# Antibody Fv variants against ribosomal protein L17

The target was 50S ribosomal protein L17 from the Parcubacteria group.

Target sequence: MRHQSNKKILSLRYDQRRSLLKSLAQSLILHEKLTTTETKAKTIKPIVEKMITRAKKQDISAIRLLRRSLSEVAVKKLMKLAQRYALRPGGYLHLVKLPSRLQDAAPQALITFTE

Starting Fv, numbered sequentially along each chain: VH: QVQLQESGPGLVAPSQSLSITCTVSGFSLTRYANNWVRQPPGKGLEWLGMIDVRGITAYNSALKSRLSISKDNSKSQVFLKMNSLHTDDTARYYCARDDTNAMAYWGQGTTVTVSS VL: DIVLTQSPASLSASVGETVTITCRASGNTKKGGAWYQQKQGKSPQLLVYYAPLLEDGVPSRFSGSGSGTQYSLKINSLQPDDFGSYYCQHRSSLATFGGGTKLEIK

In silico complex, binder last:
């Protein structure tokens, strides 16, 4: 019943999901912290950590690759942030679970750049 | 606020040694490399060398035999020493913080005159 | 060591013109080029780095480009405040400045 509908919905969900993930990644990079649902935080953490690993190369190829996914402002910020982690092999982001509101609210999390 | 300030001797005789101190604030020398750059009067910029976060140095090849760069992370100070001064070493000496392989923050510089 | 050849050494232009300054390195670099402006009596100021990235607070009429051994700084619609000296910089394990370009009012 929904195979063709699901493919169209999946395509729209894929595009909307990509746009959401790009927006979350840029917000985290630009503000150095992000409060969002636990599910979104867990999804974005490995994505942004991979971006940090790419940025640690500190070269033109890293900038070009990151510009495919991030705005120029976000890439500039990320290149500076990655310099903080030049000697650190991993663990650039810290995720802290936050209390939910009383009833049925989606669990929240705070994600930050490690000091 | 990120600040760098050079302090040097002003006037130095030929054949003697130059010592300049760069005092930094608003950041840690454990997180940023530091560069030394000089500019003779009316001339261009000349990179002298750098010290990275781990204390590893690199020097301009033409001047390497006369240069020594060191730092004290706890005092937020970077040091430049140049031996066997010539009158051609008369210049304004800058320290600069290395950000993403470029020098985004500079001190005001200190003028050193090498003269008898 | 990498040698940087910066050209022109001197350039005269009028307010409102567009100018391009070039820098050629004797060897490849992965770190891109950086460009600095220096006004008389002042410390250098970073304009662009990694070739195309504009330093915060620098007007968008400045732009950098290039890769490998060749880098350019373009200044669109020159303003009176843009006259002064410009230096390219290459970075590898060592850093090197170009010889400079003096940009003067025609």

All structures were computed, and whether an edit strengthened, weakened or maintained binding was decided by calculation, not measurement.

## Trial 1

Heavy-chain D99L scored about level with the baseline, the starting design, and was not kept. In CDR-H3, Asp99 had only grazed target Gln83, whereas leucine packed against both Lys80 and Gln83. Light-chain Lys31 also gained a hydrogen bond to the backbone of target Lys57. The added contacts brought no evident advantage.

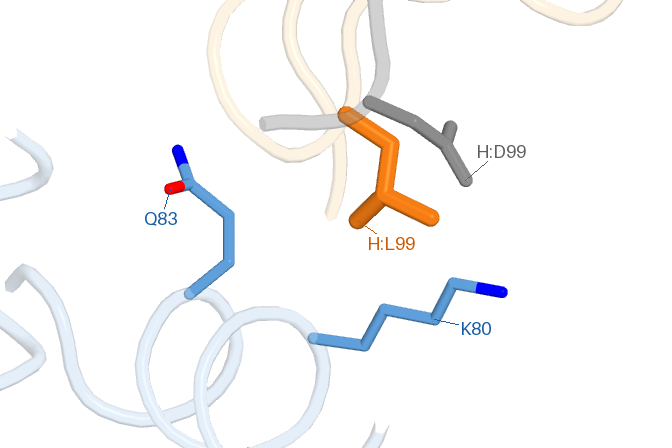
Heavy-chain D99L beside target Lys80 and Gln83, with the old side chain gray, the new one orange and target residues blue. Only one of the repeated predictions is pictured each time, with dashes for its possible hydrogen bonds; only those that persist from model to model count as bonds in the text.

## Trial 2

Light-chain D56E left predicted binding essentially unchanged, and the baseline stood. Asp56, in CDR-L2, had formed a salt bridge with target Lys76. Glutamate, equally charged but one methylene longer, made no stable contact, suggesting that this bridge depended on length but contributed little overall.

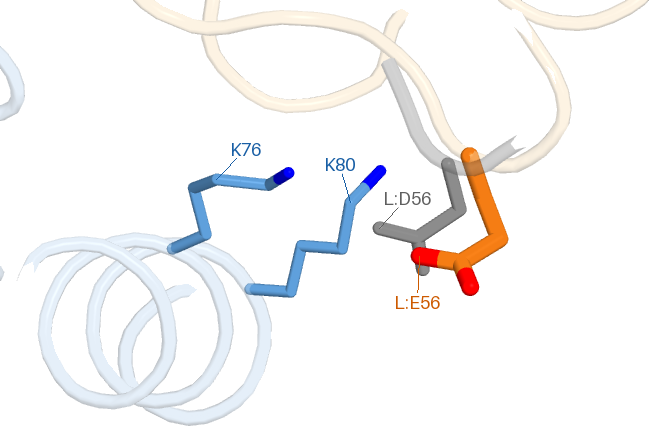
Light-chain D56E with target Lys76 and Lys80.

## Trial 3

Light-chain K31H+L53M was neither favored nor disfavored by the calculation and was set aside. In CDR-L1, histidine preserved the hydrogen bond from Lys31 to the backbone of target Gln58. In CDR-L2, methionine kept the packing of Leu53 against target Ile63 and Lys76, but not Glu72. Heavy-chain Tyr32 and light-chain Tyr49 gained packing on target Gln83 and Lys76, respectively. Both replacements apparently did much the same job as the originals.

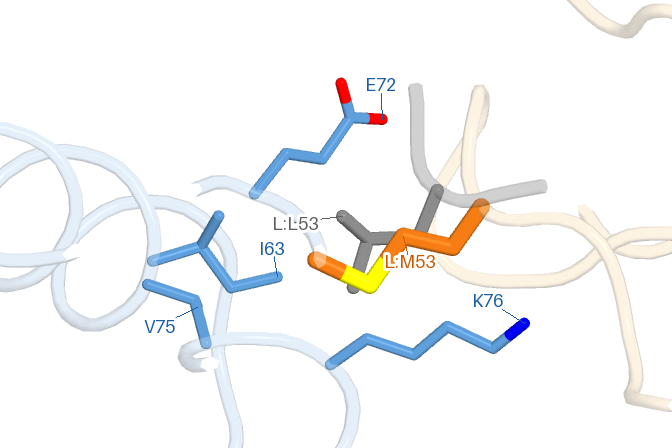
Light-chain L53M with target Ile63, Glu72, Val75 and Lys76.

## Trial 4

Heavy-chain R31A + light-chain D56G was predicted to diminish binding sharply and was discarded. Arg31, in CDR-H1, had lain near the like-charged target Arg84, while Asp56 had paired with target Lys76. The variant could not be placed reliably on the target. Because trial 2 had lost the same salt bridge harmlessly, glycine's flexibility or the alanine might have been responsible, but the edits were not separated.

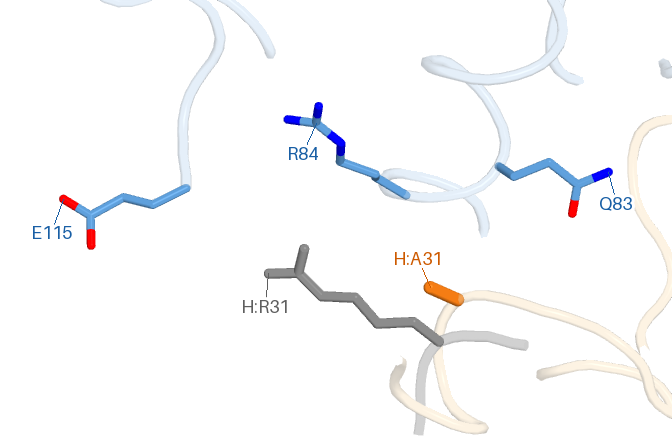
Heavy-chain R31A with target Gln83, Arg84 and Glu115.

## Trial 5

Heavy-chain T100I + light-chain Y50D scored far below the baseline and was dropped. Thr100, in CDR-H3, had packed on target Met79 and Lys80 and hydrogen-bonded through its backbone to Gln83. Tyr50, in CDR-L2, had hydrogen-bonded to target Gln58 and packed against Gln58, Asp59, Ile63 and Met79. No dependable pose emerged. Replacing a broad ring with a short acid near target Asp59 was a plausible cause, although the isoleucine could also have contributed.

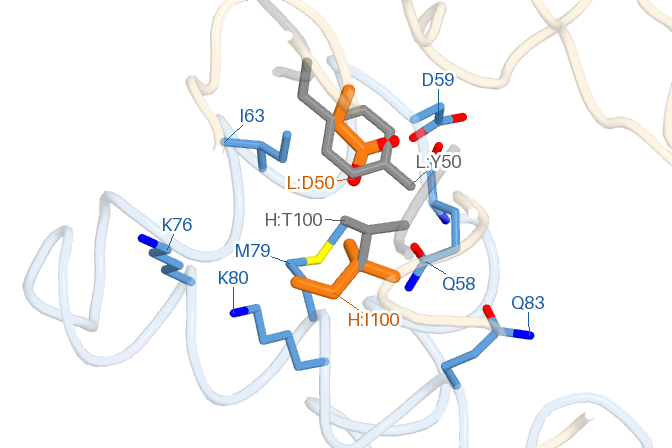
Light-chain Y50D and heavy-chain T100I with target Gln58, Asp59, Ile63, Met79, Lys80 and Gln83.

## Trial 6

With heavy-chain V53M, predicted binding barely moved, and valine stayed. This CDR-H2 residue had only brushed target Leu87, and the longer methionine found no consistent partner, as might be expected at the edge of an interface.

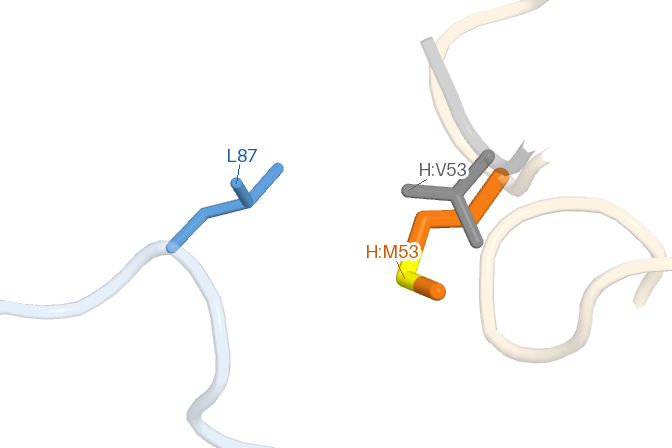
Heavy-chain V53M with target Leu87.

## Trial 7

The calculation disfavored heavy-chain D99F, which was not adopted. Aspartate had made marginal contact with target Gln83, and the phenylalanine variant gave no trustworthy pose. Since leucine had been tolerated here, the ring's bulk or rigidity seemed a likelier problem than the loss of charge.

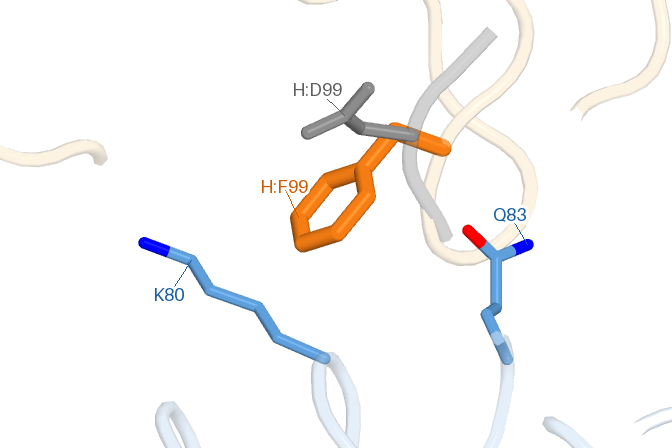
Heavy-chain D99F with target Lys80 and Gln83.

## Trial 8

Light-chain L53N was strongly disfavored, so leucine remained. Leu53 had rested against target Ile63, Glu72 and Lys76, and with asparagine the complex could not be modelled with confidence. Ile63 and the hydrocarbon stems of the two charged residues probably offered a greasy surface, acceptable to leucine or methionine but poorly suited to a small polar amide.

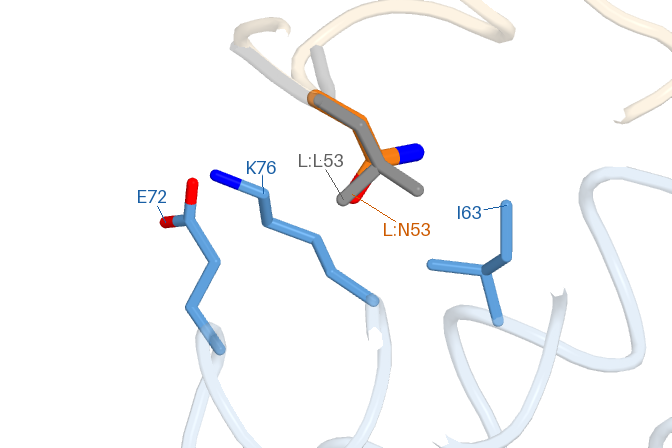
Light-chain L53N, overlaid on the earlier design's pose, with target Ile63, Glu72 and Lys76.

## Trial 9

Heavy-chain D99E + light-chain G33L was predicted to boost binding and became the baseline. Where Asp99 had scarcely reached target Gln83, glutamate packed against Lys80, its added length perhaps bringing acid and base closer. Light-chain position 33, in CDR-L1, made no lasting target contact as either residue, though leucine might have steadied the loop. Neither edit could be credited alone.

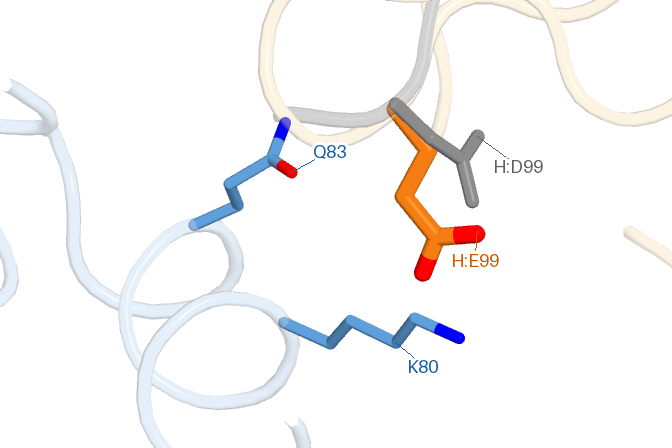
Heavy-chain D99E with target Lys80 and Gln83.

## Trial 10

Light-chain L53F scored above the baseline and was carried forward. Phenylalanine packed on the same target residues as leucine (Ile63, Glu72 and Lys76), and its larger ring presumably covered this helical surface more fully. Heavy-chain Arg31, Tyr32 and Val53 gained packing on target Arg84, Gln83 and Leu87, respectively, while heavy-chain Thr100 lost its backbone hydrogen bond to Gln83.

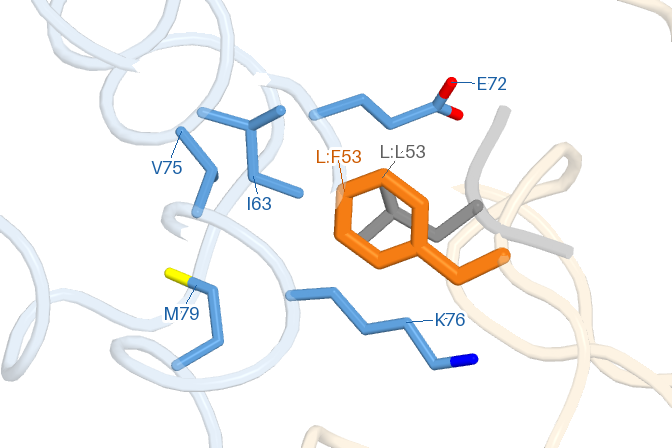
Light-chain L53F with target Ile63, Glu72, Val75, Lys76 and Met79.

## Trial 11

Predicted binding diminished with heavy-chain R54F + light-chain D56Y, and the pair was rejected. In CDR-H2, phenylalanine packed on target Leu87 just as Arg54 had. Tyr56 gave up the aspartate's salt bridge to target Lys76 without forming a steady replacement, and light-chain Tyr49 lost its packing on that lysine. Loosening around Lys76 might explain the decline, but the heavy-chain edit could not be excluded.

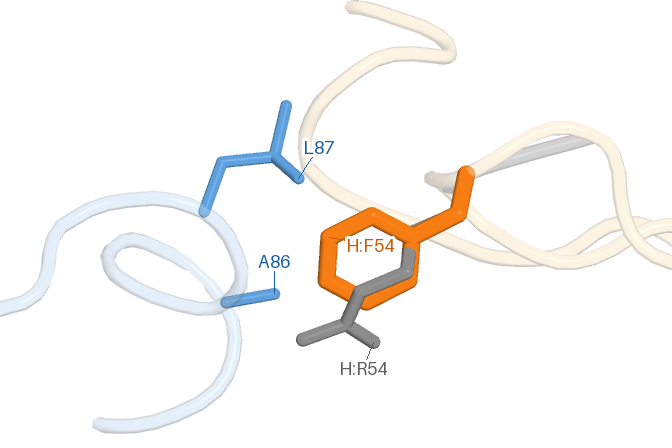
Heavy-chain R54F with target Ala86 and Leu87.

## Trial 12

Light-chain F53V fell far below the baseline and was not retained. The ring had covered target Ile63, Glu72 and Lys76, whereas the valine variant yielded no credible pose. Hydrophobicity alone appeared insufficient, since valine probably lacked the reach of leucine, methionine or phenylalanine.

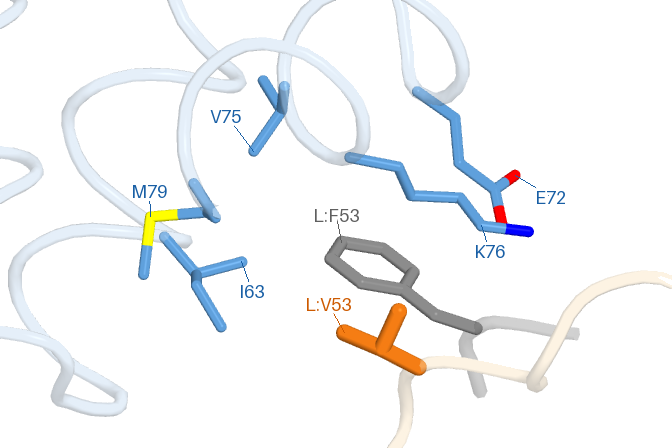
Light-chain F53V with target Ile63, Glu72, Val75, Lys76 and Met79.

## Trial 13

Light-chain K30P was favored by the calculation and joined the baseline. Both residues formed a backbone-to-backbone hydrogen bond with target Ile60, so the lysine side chain was dispensable for that contact. Heavy-chain Thr100 also regained its backbone bond to target Gln83. Proline may have stiffened CDR-L1 in a suitable shape, although its own contacts did not explain the gain.

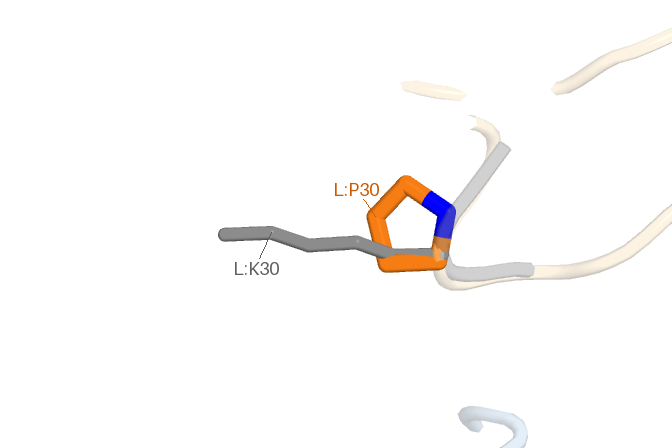
Light-chain K30P, with no target residue near enough to be drawn.

## Trial 14

Heavy-chain V53R + light-chain P52D scored on a par with the baseline, which was left unchanged. Arginine retained valine's packing on target Leu87 and added a hydrogen bond to the Gln83 backbone. In CDR-L2, Pro52 had just touched target Glu72, whereas aspartate formed a salt bridge with Arg67. However, heavy-chain Tyr32 lost its packing on target Gln83, as did light-chain Tyr49 on Lys76 and Lys80, possibly cancelling the polar gains.

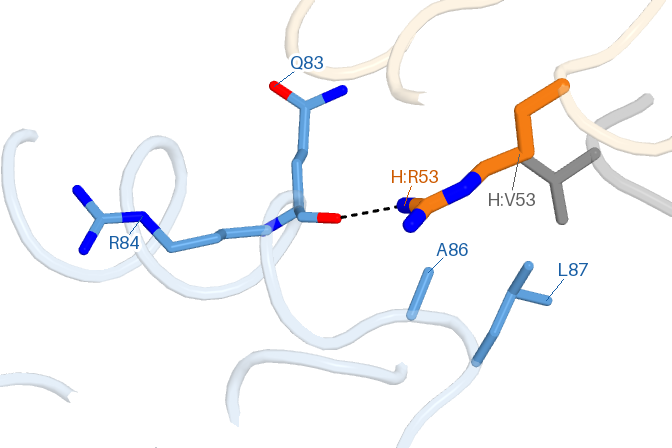
Heavy-chain V53R with target Gln83, Arg84, Ala86 and Leu87.

## Trial 15

Light-chain F53A was predicted to diminish binding greatly, and phenylalanine was kept. In this baseline the ring packed against target Ile63, Glu72, Val75 and Lys76, of which alanine reached only Lys76. The loss of contact with Ile63 and Val75 supported the inference that this patch needed a large nonpolar side chain.

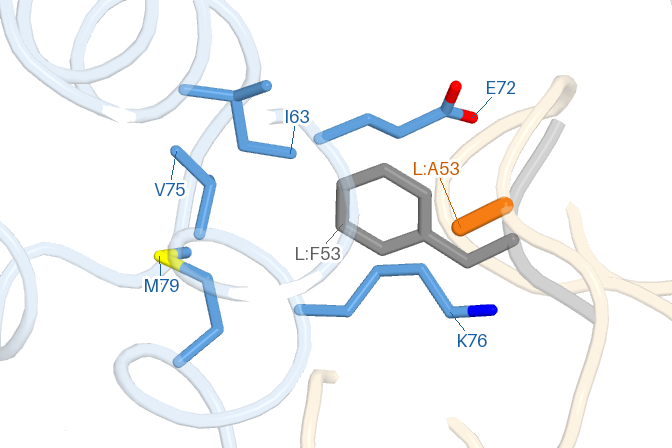
Light-chain F53A with target Ile63, Glu72, Val75, Lys76 and Met79.

## Trial 16

Heavy-chain N101R made no appreciable difference to predicted binding and was not taken up. Asn101, in CDR-H3, had hydrogen-bonded to the backbone of target Gln58. Arginine kept that bond, added one to the Lys57 backbone and packed on Gln58, but light-chain Tyr49 lost its packing on target Lys76. That loss, or the cost of ordering a long side chain, may have offset the additions.

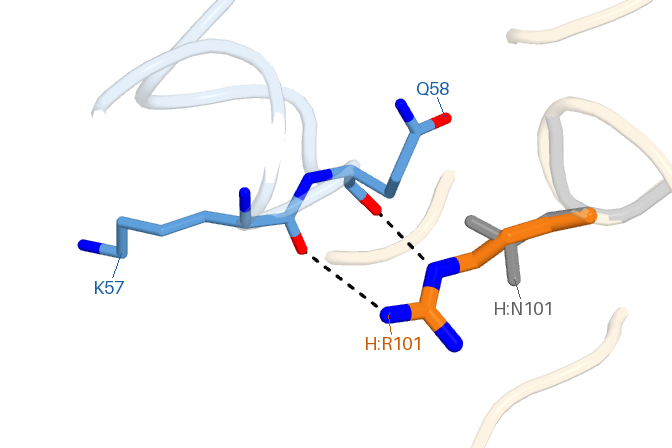
Heavy-chain N101R with target Lys57 and Gln58.

## Trial 17

Heavy-chain R31Q scored much like the baseline, so arginine remained. Glutamine removed the like-charge pairing with target Arg84 but made only glancing contact with Gln83 and Arg84. Any repulsion had apparently been minor, perhaps because water screened it.

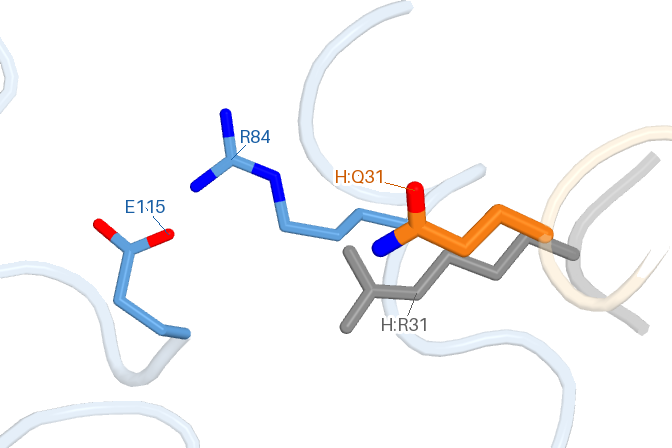
Heavy-chain R31Q with target Arg84 and Glu115.

## Final design and target preferences

The best design carried heavy-chain D99E and light-chain K30P+G33L+L53F. It scored far above the starting Fv, and its interface was predicted with moderate confidence.

Final sequences: VH: QVQLQESGPGLVAPSQSLSITCTVSGFSLTRYANNWVRQPPGKGLEWLGMIDVRGITAYNSALKSRLSISKDNSKSQVFLKMNSLHTDDTARYYCARDETNAMAYWGQGTTVTVSS VL: DIVLTQSPASLSASVGETVTITCRASGNTPKGLAWYQQKQGKSPQLLVYYAPFLEDGVPSRFSGSGSGTQYSLKINSLQPDDFGSYYCQHRSSLATFGGGTKLEIK

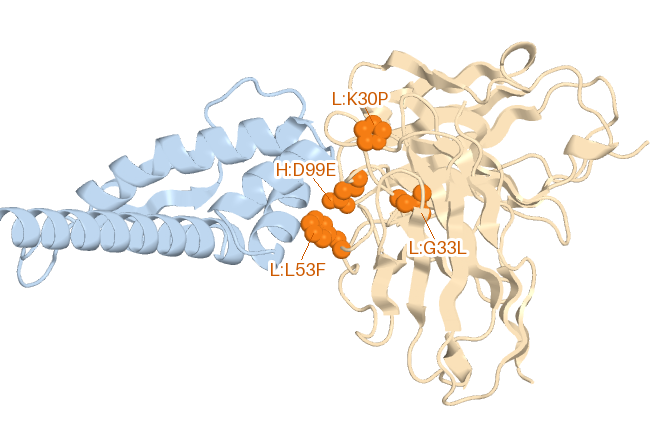
The whole final complex, with the target pale blue, the binder pale orange and side chains differing from the start as orange spheres.

The predictions most clearly favored a large hydrophobic residue at light-chain position 53, covering target Ile63, Glu72, Val75 and Lys76. Phenylalanine did best and leucine was workable, as was methionine in a paired edit. Nearby, light-chain Tyr50 combined hydrogen bonding to target Gln58 with packing on Ile60, Ile63 and Met79, while heavy-chain Thr100 lay against Met79 and Lys80. Both appeared worth preserving, although they were only replaced together.

Proline was favored at light-chain position 30, retaining the backbone bond to target Ile60, as was heavy-chain Glu99 combined with light-chain Leu33. Target Lys76 and Lys80 were met by packing from light-chain Tyr49 and by salt bridges from light-chain Asp56 and Glu55, respectively, though the Asp56 bridge seemed expendable.

The calculations argued against small or polar residues at light-chain position 53, phenylalanine at heavy-chain position 99, and the paired edits that placed glycine or tyrosine at light-chain position 56. Extra polar contacts brought no predicted benefit when existing packing was lost alongside them.